Mutations in a nanobody designed against a DUF1330 domain-containing protein

Our target was a DUF1330 domain-containing protein, with this sequence: MPAYLYGNIEVTRPDLYEEYRREVPALIAAHGGRYLVRGGAVSVLEGSGVPQRQVILEFPDMAHLQAFYTSPDYQRLVKIRQSASTGTLLAIEGC

The starting nanobody, numbered sequentially along its chain, was: QVQLQESGGGLVQPGGSLRLSCAASGFILNLYRMSWVRQAPGEGREWVSSITSGRGRTYYADSVKGRFTIARDNVKNTLYLLMDSLKSDDTAVYYCARENDIDGYDSWGQGTQVTVSS

Structure prediction before any mutation:
Amino acid sequence: MPAYLYGNIEVTRPDLYEEYRREVPALIAAHGGRYLVRGGAVSVLEGSGVPQRQVILEFPDMAHLQAFYTSPDYQRLVKIRQSASTGTLLAIEGC
Amino acid sequence: QVQLQESGGGLVQPGGSLRLSCAASGFILNLYRMSWVRQAPGEGREWVSSITSGRGRTYYADSVKGRFTIARDNVKNTLYLLMDSLKSDDTAVYYCARENDIDGYDSWGQGTQVTVSS
């Protein structure tokens, strides 16, 4: 079953975030992941919330997603991302 | 088709004020995170300020916090940078930029020169 990483991220320091944004795609690809949504424009169809930047990744299964997230290379990038942004990341099992 | 055009730069004395404008066409400004970035002679680009989509939270580099204000007029599809208490260190070409995740900034204006000198 595929697994999905959902991110709802607000960049607070674009200057610091740059390294994360530049480096993470190669690491995602190295763990078999691919972008389905990467910061595309958001239109609110229902609700009153303020849209943030949305990211959706697909991995072959939850094991690949967890290996990506816990990898030493990604954990270094997590420190950069967290210093330059706020938000939520979720790992979601697909059908 | 996506275009950004900055204006409002010029020569100003230290302590003075300017308002920069960035007219956007080919997209709805309010749907994107927008930034001001500056480049002083012989230096790399320096992020100045950002405003998020929608109602817009604002963020500022430490070097300008308290002196600069980013704002947006969705009716005119125009981004602003209100600069107060200008210093010589603020001398730079100022660019308006649209963000995306792939390139950081996917569209730029031509820039407007701000010169702070006595």

Every structure and outcome here came from predicting complexes and comparing their interfaces, and none was measured.

Carrying R55N, in CDR2, the nanobody probably bound no differently from its parent, the starting design. The arginine had rested against the target's V50, and the asparagine did the same. That contact apparently needed neither a long side chain nor a positive charge. The parent stayed as it was.

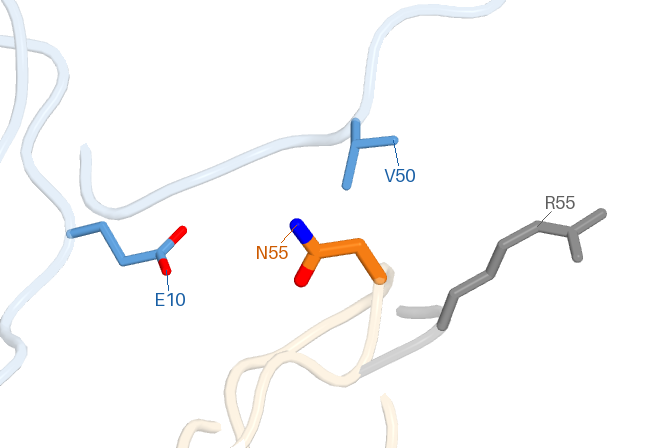
R55N beside target residues E10 and V50, with the old side chain in gray, the new one in orange and the target's residues in blue. Throughout, dashed lines are the polar contacts of just the one model drawn; the text goes by what most predictions agree on, which may be fewer bonds.

With S50W, also in CDR2, the nanobody's predicted hold on the target loosened. The serine had only grazed the target's P14, and with tryptophan the nanobody could not be placed with confidence. A large double ring may have been too much for the space available there, and the mutation was dropped.

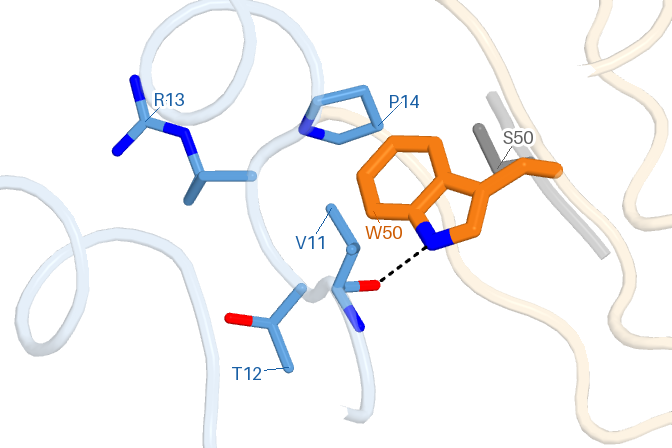
S50W with target residues V11, T12, R13 and P14.

Per the model, G54Y probably left recognition of the target intact. This CDR2 glycine had no consistent partner, whereas the tyrosine made a hydrogen bond to the backbone of the target's V42 and leaned on its V50. So a variant could gain contacts without gaining anything overall, and the contacts alone did not tell us why. The glycine stayed.

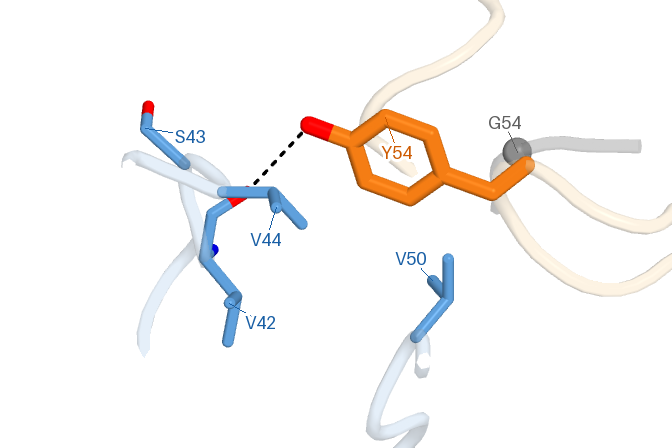
G54Y with target residues V42, S43, V44 and V50.

Carrying Y59P, the nanobody was predicted to be a far weaker binder than the parent. This CDR2 tyrosine had hydrogen-bonded to the target's E10 while lying against both E10 and T12. The variant gave no reliable complex and was set aside. Proline offered neither the aromatic ring nor the hydroxyl, and it may also have distorted the nanobody's backbone.

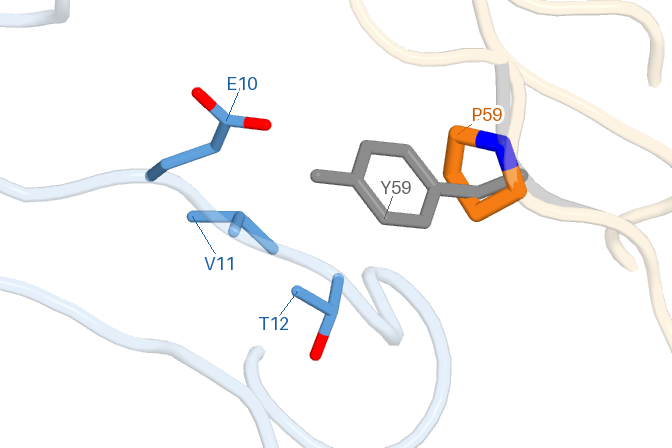
Y59P laid onto the parent's pose, with target residues E10, V11 and T12.

With R33K, in CDR1, the modelled grip on the target loosened sharply. The arginine had sat against the target's V11 and hydrogen-bonded to its backbone. Lysine kept the positive charge, yet the nanobody's position became uncertain. Charge alone was apparently insufficient, and the shape and reach of the hydrogen-bonding group may have mattered more. Lysine was not adopted.

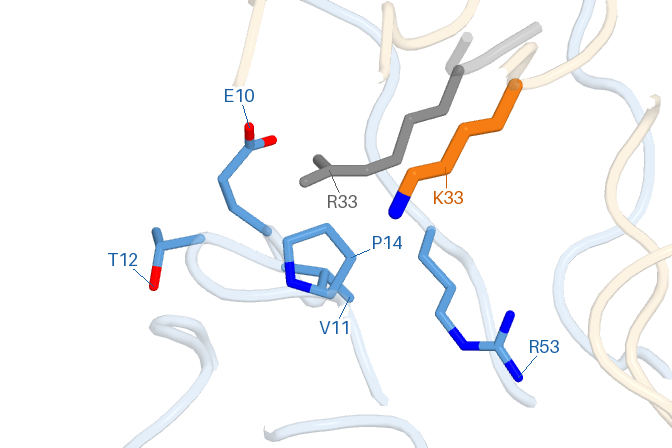
R33K among target residues E10, V11, T12, P14 and R53.

Per the model, R57K probably impaired recognition severely. In the parent, this CDR2 arginine lay along the target's E10 and formed a salt bridge with it, while the variant had no dependable placement. Arginine's flat guanidinium group can meet both oxygens of a carboxylate, a geometry that lysine's single amino group may have failed to reproduce. The arginine remained.

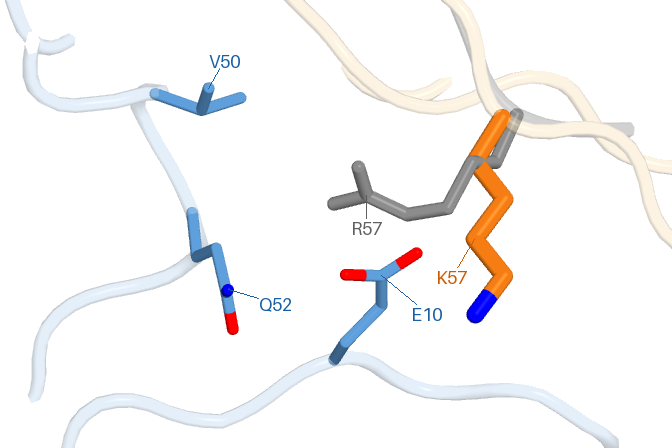
R57K with target residues E10, V50 and Q52.

Carrying I102R, in CDR3, the nanobody was expected to bind more weakly than the parent. The isoleucine had rested on the target's R38, and with arginine no trustworthy arrangement emerged. Bringing two positive side chains together may have carried a cost in this parent, although there was no firm structure to support that reading. The mutation was not kept.

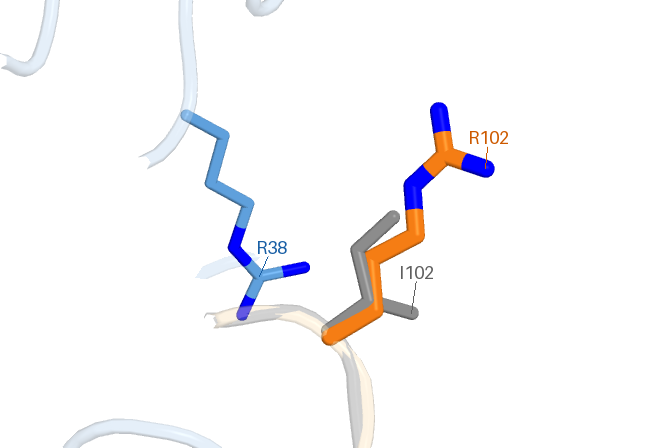
I102R beside the target's R38.

With S50P, the computed hold on the target loosened greatly. The serine's light touch on the target's P14 gave way to a complex too uncertain to interpret. So faint a contact could hardly explain the loss. Since tryptophan had also fared poorly, serine may have served mainly to fit the nanobody's own structure, which proline's constrained backbone could disturb. Serine stayed.

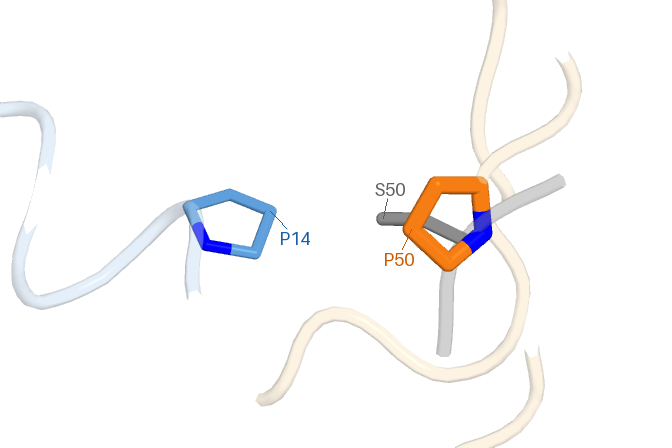
S50P beside the target's P14.

Per the model, I102L probably made no real difference to recognition. Leucine kept the isoleucine's contact with the target's R38 and also reached its V55, while the neighbouring nanobody residue D103 gained a salt bridge to R38. The site seemed to accommodate either branching pattern, but the added contacts brought no clear benefit, and the parent was retained.

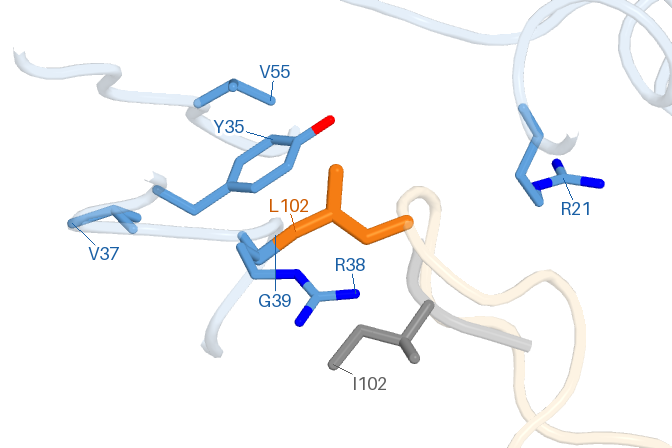
I102L among target residues R21, Y35, V37, R38, G39 and V55.

Carrying Y105E, the nanobody was predicted to bind far more weakly than the parent. This CDR3 tyrosine had only brushed the target's P14, and the glutamate variant could not be positioned reliably. The direct contact did not account for so large an effect. Perhaps the aromatic ring supported the loop in a way that a charged, flexible side chain could not. The variant was discarded.

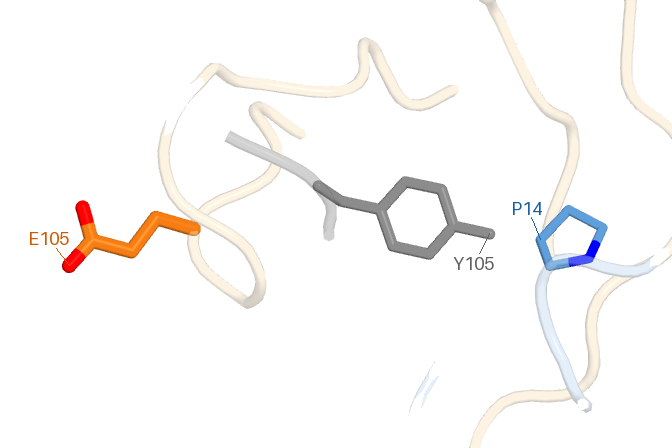
Y105E laid onto the parent's pose, beside the target's P14.

With D103E, in CDR3, the predicted hold on the target tightened. Aspartate had made only glancing contact with the target's R21, and the same was true of glutamate, so this residue's contacts did not explain the gain. One extra methylene may have placed the negative charge more comfortably near the target's arginines, or let the loop settle differently. This variant became the parent.

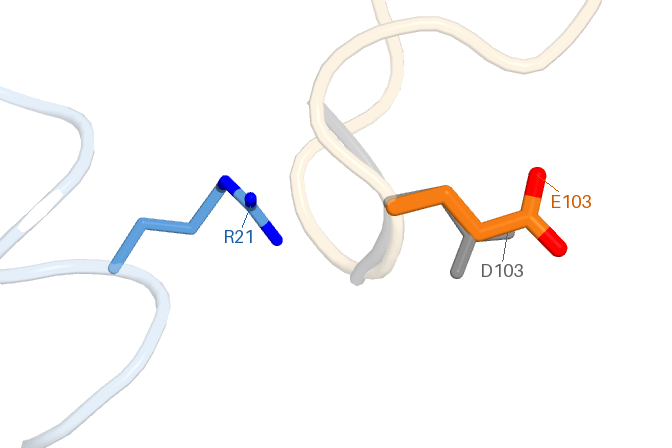
D103E beside the target's R21.

Per the model, adding G104P to that new parent probably damaged recognition badly. The CDR3 glycine had skimmed the target's E18 and R21, and with proline there was no convincing complex. Glycine can adopt backbone angles that proline cannot, so the mutation may have forced the loop out of a useful shape. It was not carried forward.

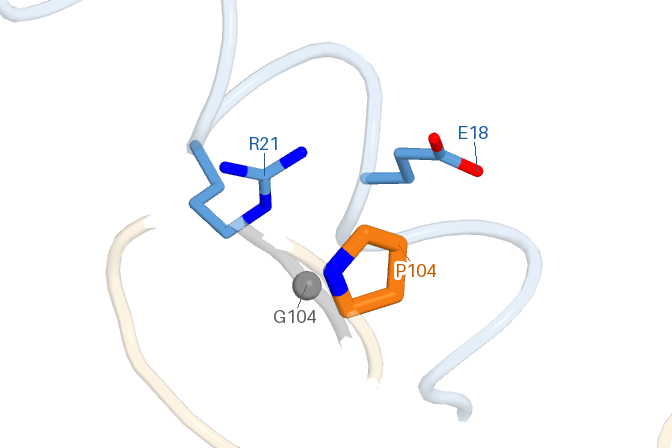
G104P with target residues E18 and R21.

Carrying D101I, the nanobody was expected to be a much weaker binder than the parent. This CDR3 aspartate had nestled against the target's R38 and R53, with a backbone hydrogen bond to the former and a salt bridge to the latter. Isoleucine left the binding arrangement unresolved. A hydrocarbon was presumably a poor replacement for an acid between positive charges, and the aspartate stayed.

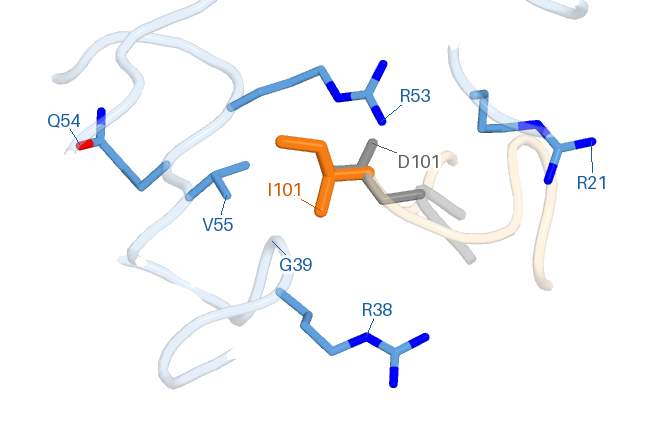
D101I among target residues R21, R38, G39, R53, Q54 and V55.

With I102R, now made in the parent containing D103E, the modelled hold was essentially unchanged. Both isoleucine and arginine lay against the target's R38 and made a backbone hydrogen bond to its R21, although the nanobody's D101 lost its backbone hydrogen bond to R38. The same mutation had been harmful in the starting design, which suggested that D103E made the loop more tolerant. Isoleucine was retained.

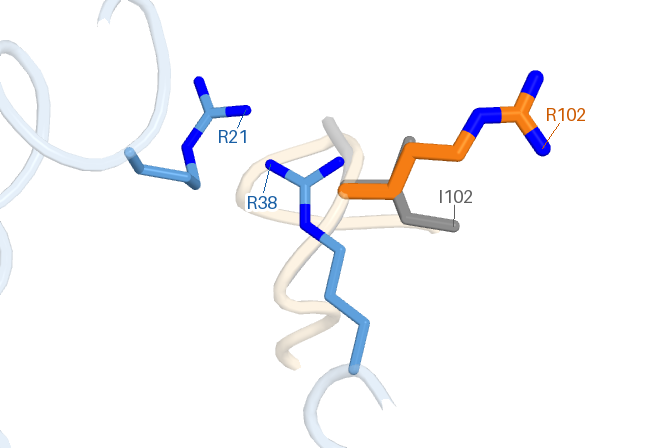
I102R with target residues R21 and R38.

Per the model, R33Q probably enhanced recognition of the target greatly. Glutamine preserved the hydrogen bond to the backbone of the target's V11, while giving up the arginine's packing against that residue. Elsewhere, the nanobody's T52 came to rest on the target's E10, and the nanobody's E99 on the target's P14. A shorter, neutral hydrogen-bond donor may have let the surfaces close together, and it removed a positive charge from the vicinity of the target's R53. That reading also fitted the poor result with lysine, which remained long and charged. This variant, with D103E+R33Q, became the parent.

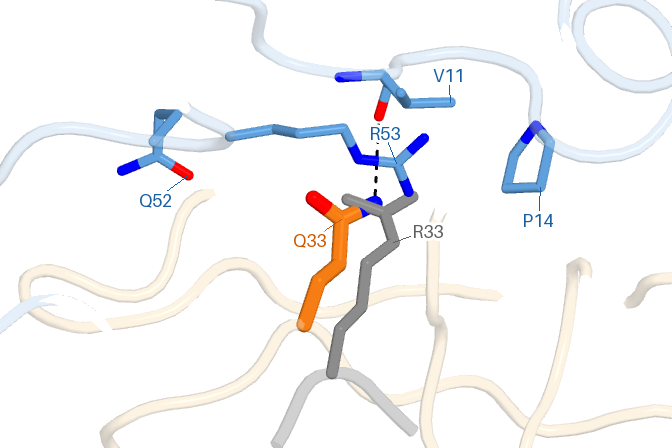
R33Q with target residues V11, P14, Q52 and R53.

Carrying I102M, the nanobody was predicted to bind about as well as this parent. Methionine reproduced both the contact with the target's R38 and the backbone hydrogen bond to its R21. A main-chain bond does not require a particular side chain, which may help explain the tolerance here. The parent did not change.

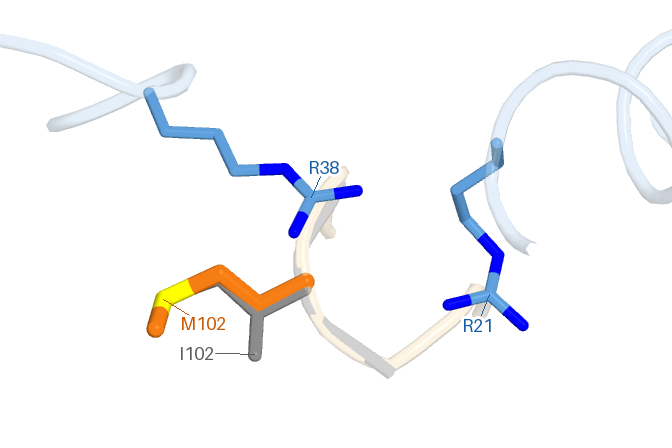
I102M with target residues R21 and R38.

With D101Y, the computed grip on the target slackened drastically. In this parent, the aspartate formed salt bridges with the target's R38 and R53, packed against both, and made backbone hydrogen bonds to its R21 and R38. Tyrosine merely lay against the target's G39 and R53, and the nanobody's E99 also lost touch with the target's P14. As with isoleucine, bulk seemed unable to stand in for a well-placed negative charge, and the mutation was rejected.

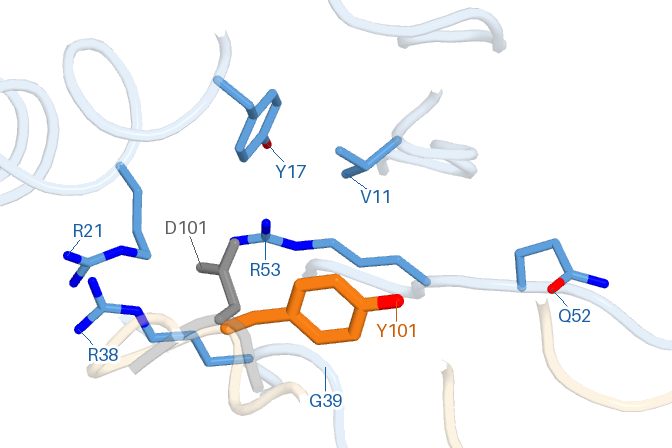
D101Y among target residues including R21, R38, G39 and R53.

Per the model, Y59N probably impaired recognition. Asparagine still touched the target's T12, but it lost both the hydrogen bond and the packing that tyrosine had made with the target's E10. Although an amide can form hydrogen bonds, this one was likely too short to span the distance covered by the ring and its hydroxyl. Tyrosine was kept.

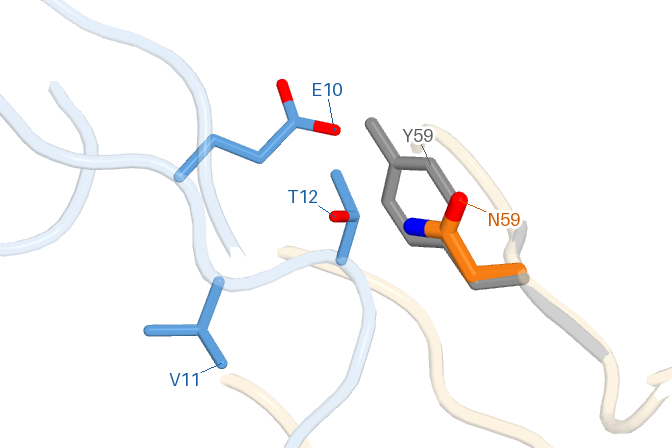
Y59N with target residues E10, V11 and T12.

Carrying Q33G, the nanobody was predicted to be a far weaker binder than the parent. The hydrogen bond to the backbone of the target's V11 disappeared, and glycine made no lasting contact in its place. The effects reached CDR3, where E99 left the target's P14, and D101 lost its salt bridge to the target's R38 while picking up contact with the neighbouring G39. Glutamine's advantage therefore seemed to involve more than removing arginine's size and charge, with its hydrogen bond probably helping to align the interface. Glutamine stayed.

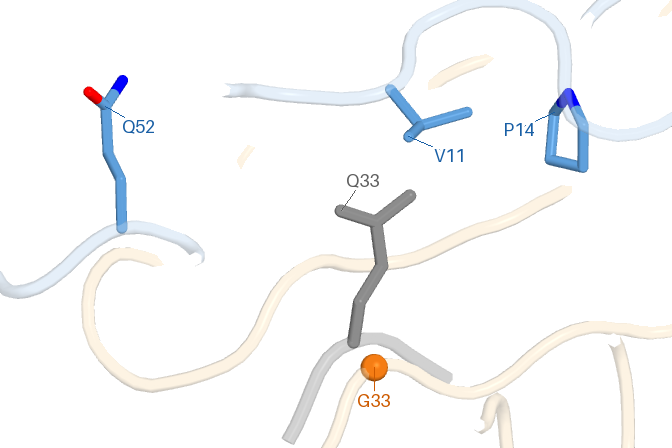
Q33G with target residues V11, P14 and Q52.

The best design overall was R33Q+D103E, which was predicted to bind far better than the starting nanobody, with moderate confidence in the modelled interface. Its sequence was: QVQLQESGGGLVQPGGSLRLSCAASGFILNLYQMSWVRQAPGEGREWVSSITSGRGRTYYADSVKGRFTIARDNVKNTLYLLMDSLKSDDTAVYYCARENDIEGYDSWGQGTQVTVSS

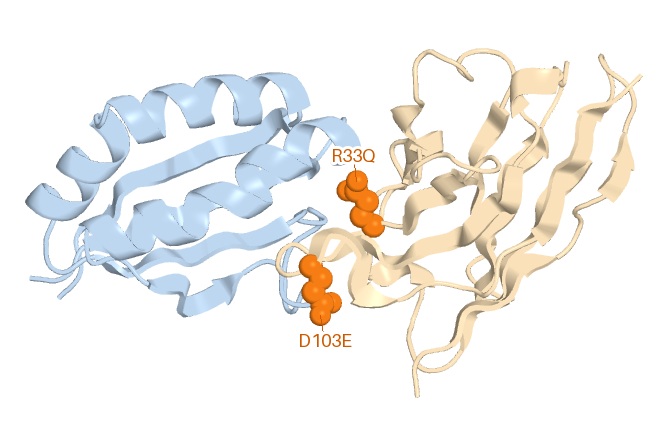
The whole final complex, with the target in pale blue, the nanobody in pale orange and the side chains changed by R33Q+D103E as orange spheres.

So what did this target want from a binder? Along the target's stretch from E10 to D15, the predictions favored polar groups with a particular reach and shape. At nanobody position 33, that meant glutamine, bonding to the backbone of the target's V11. Around the target's E10, it meant the nanobody's R57 for a salt bridge and Y59 for a hydrogen bond and a packing surface, with T52 alongside. The framework residue W47 covered the target's R13, P14 and D15, although neither it nor T52 was tested by mutation.

At the target's basic patch of R21, R38 and R53, the predictions favored an acidic CDR3. The nanobody's D101 engaged these arginines directly, its untested E99 formed a salt bridge with R53, and glutamate did better than aspartate at position 103. Position 102 was more forgiving, accepting leucine and methionine, though arginine was tolerated only once D103E was present. The mutations tried at nanobody positions 54 and 55 made little difference.

The predictions argued against lysine at nanobody position 33 or 57, glycine at 33, a shorter side chain at 59, and an uncharged, bulky replacement for D101. They also disfavored proline at 50, 59 and 104, tryptophan at 50 and glutamate at 105. The nanobody's S50, G104 and Y105 scarcely met the target, yet each was better left alone, possibly because they held the contacting residues in place.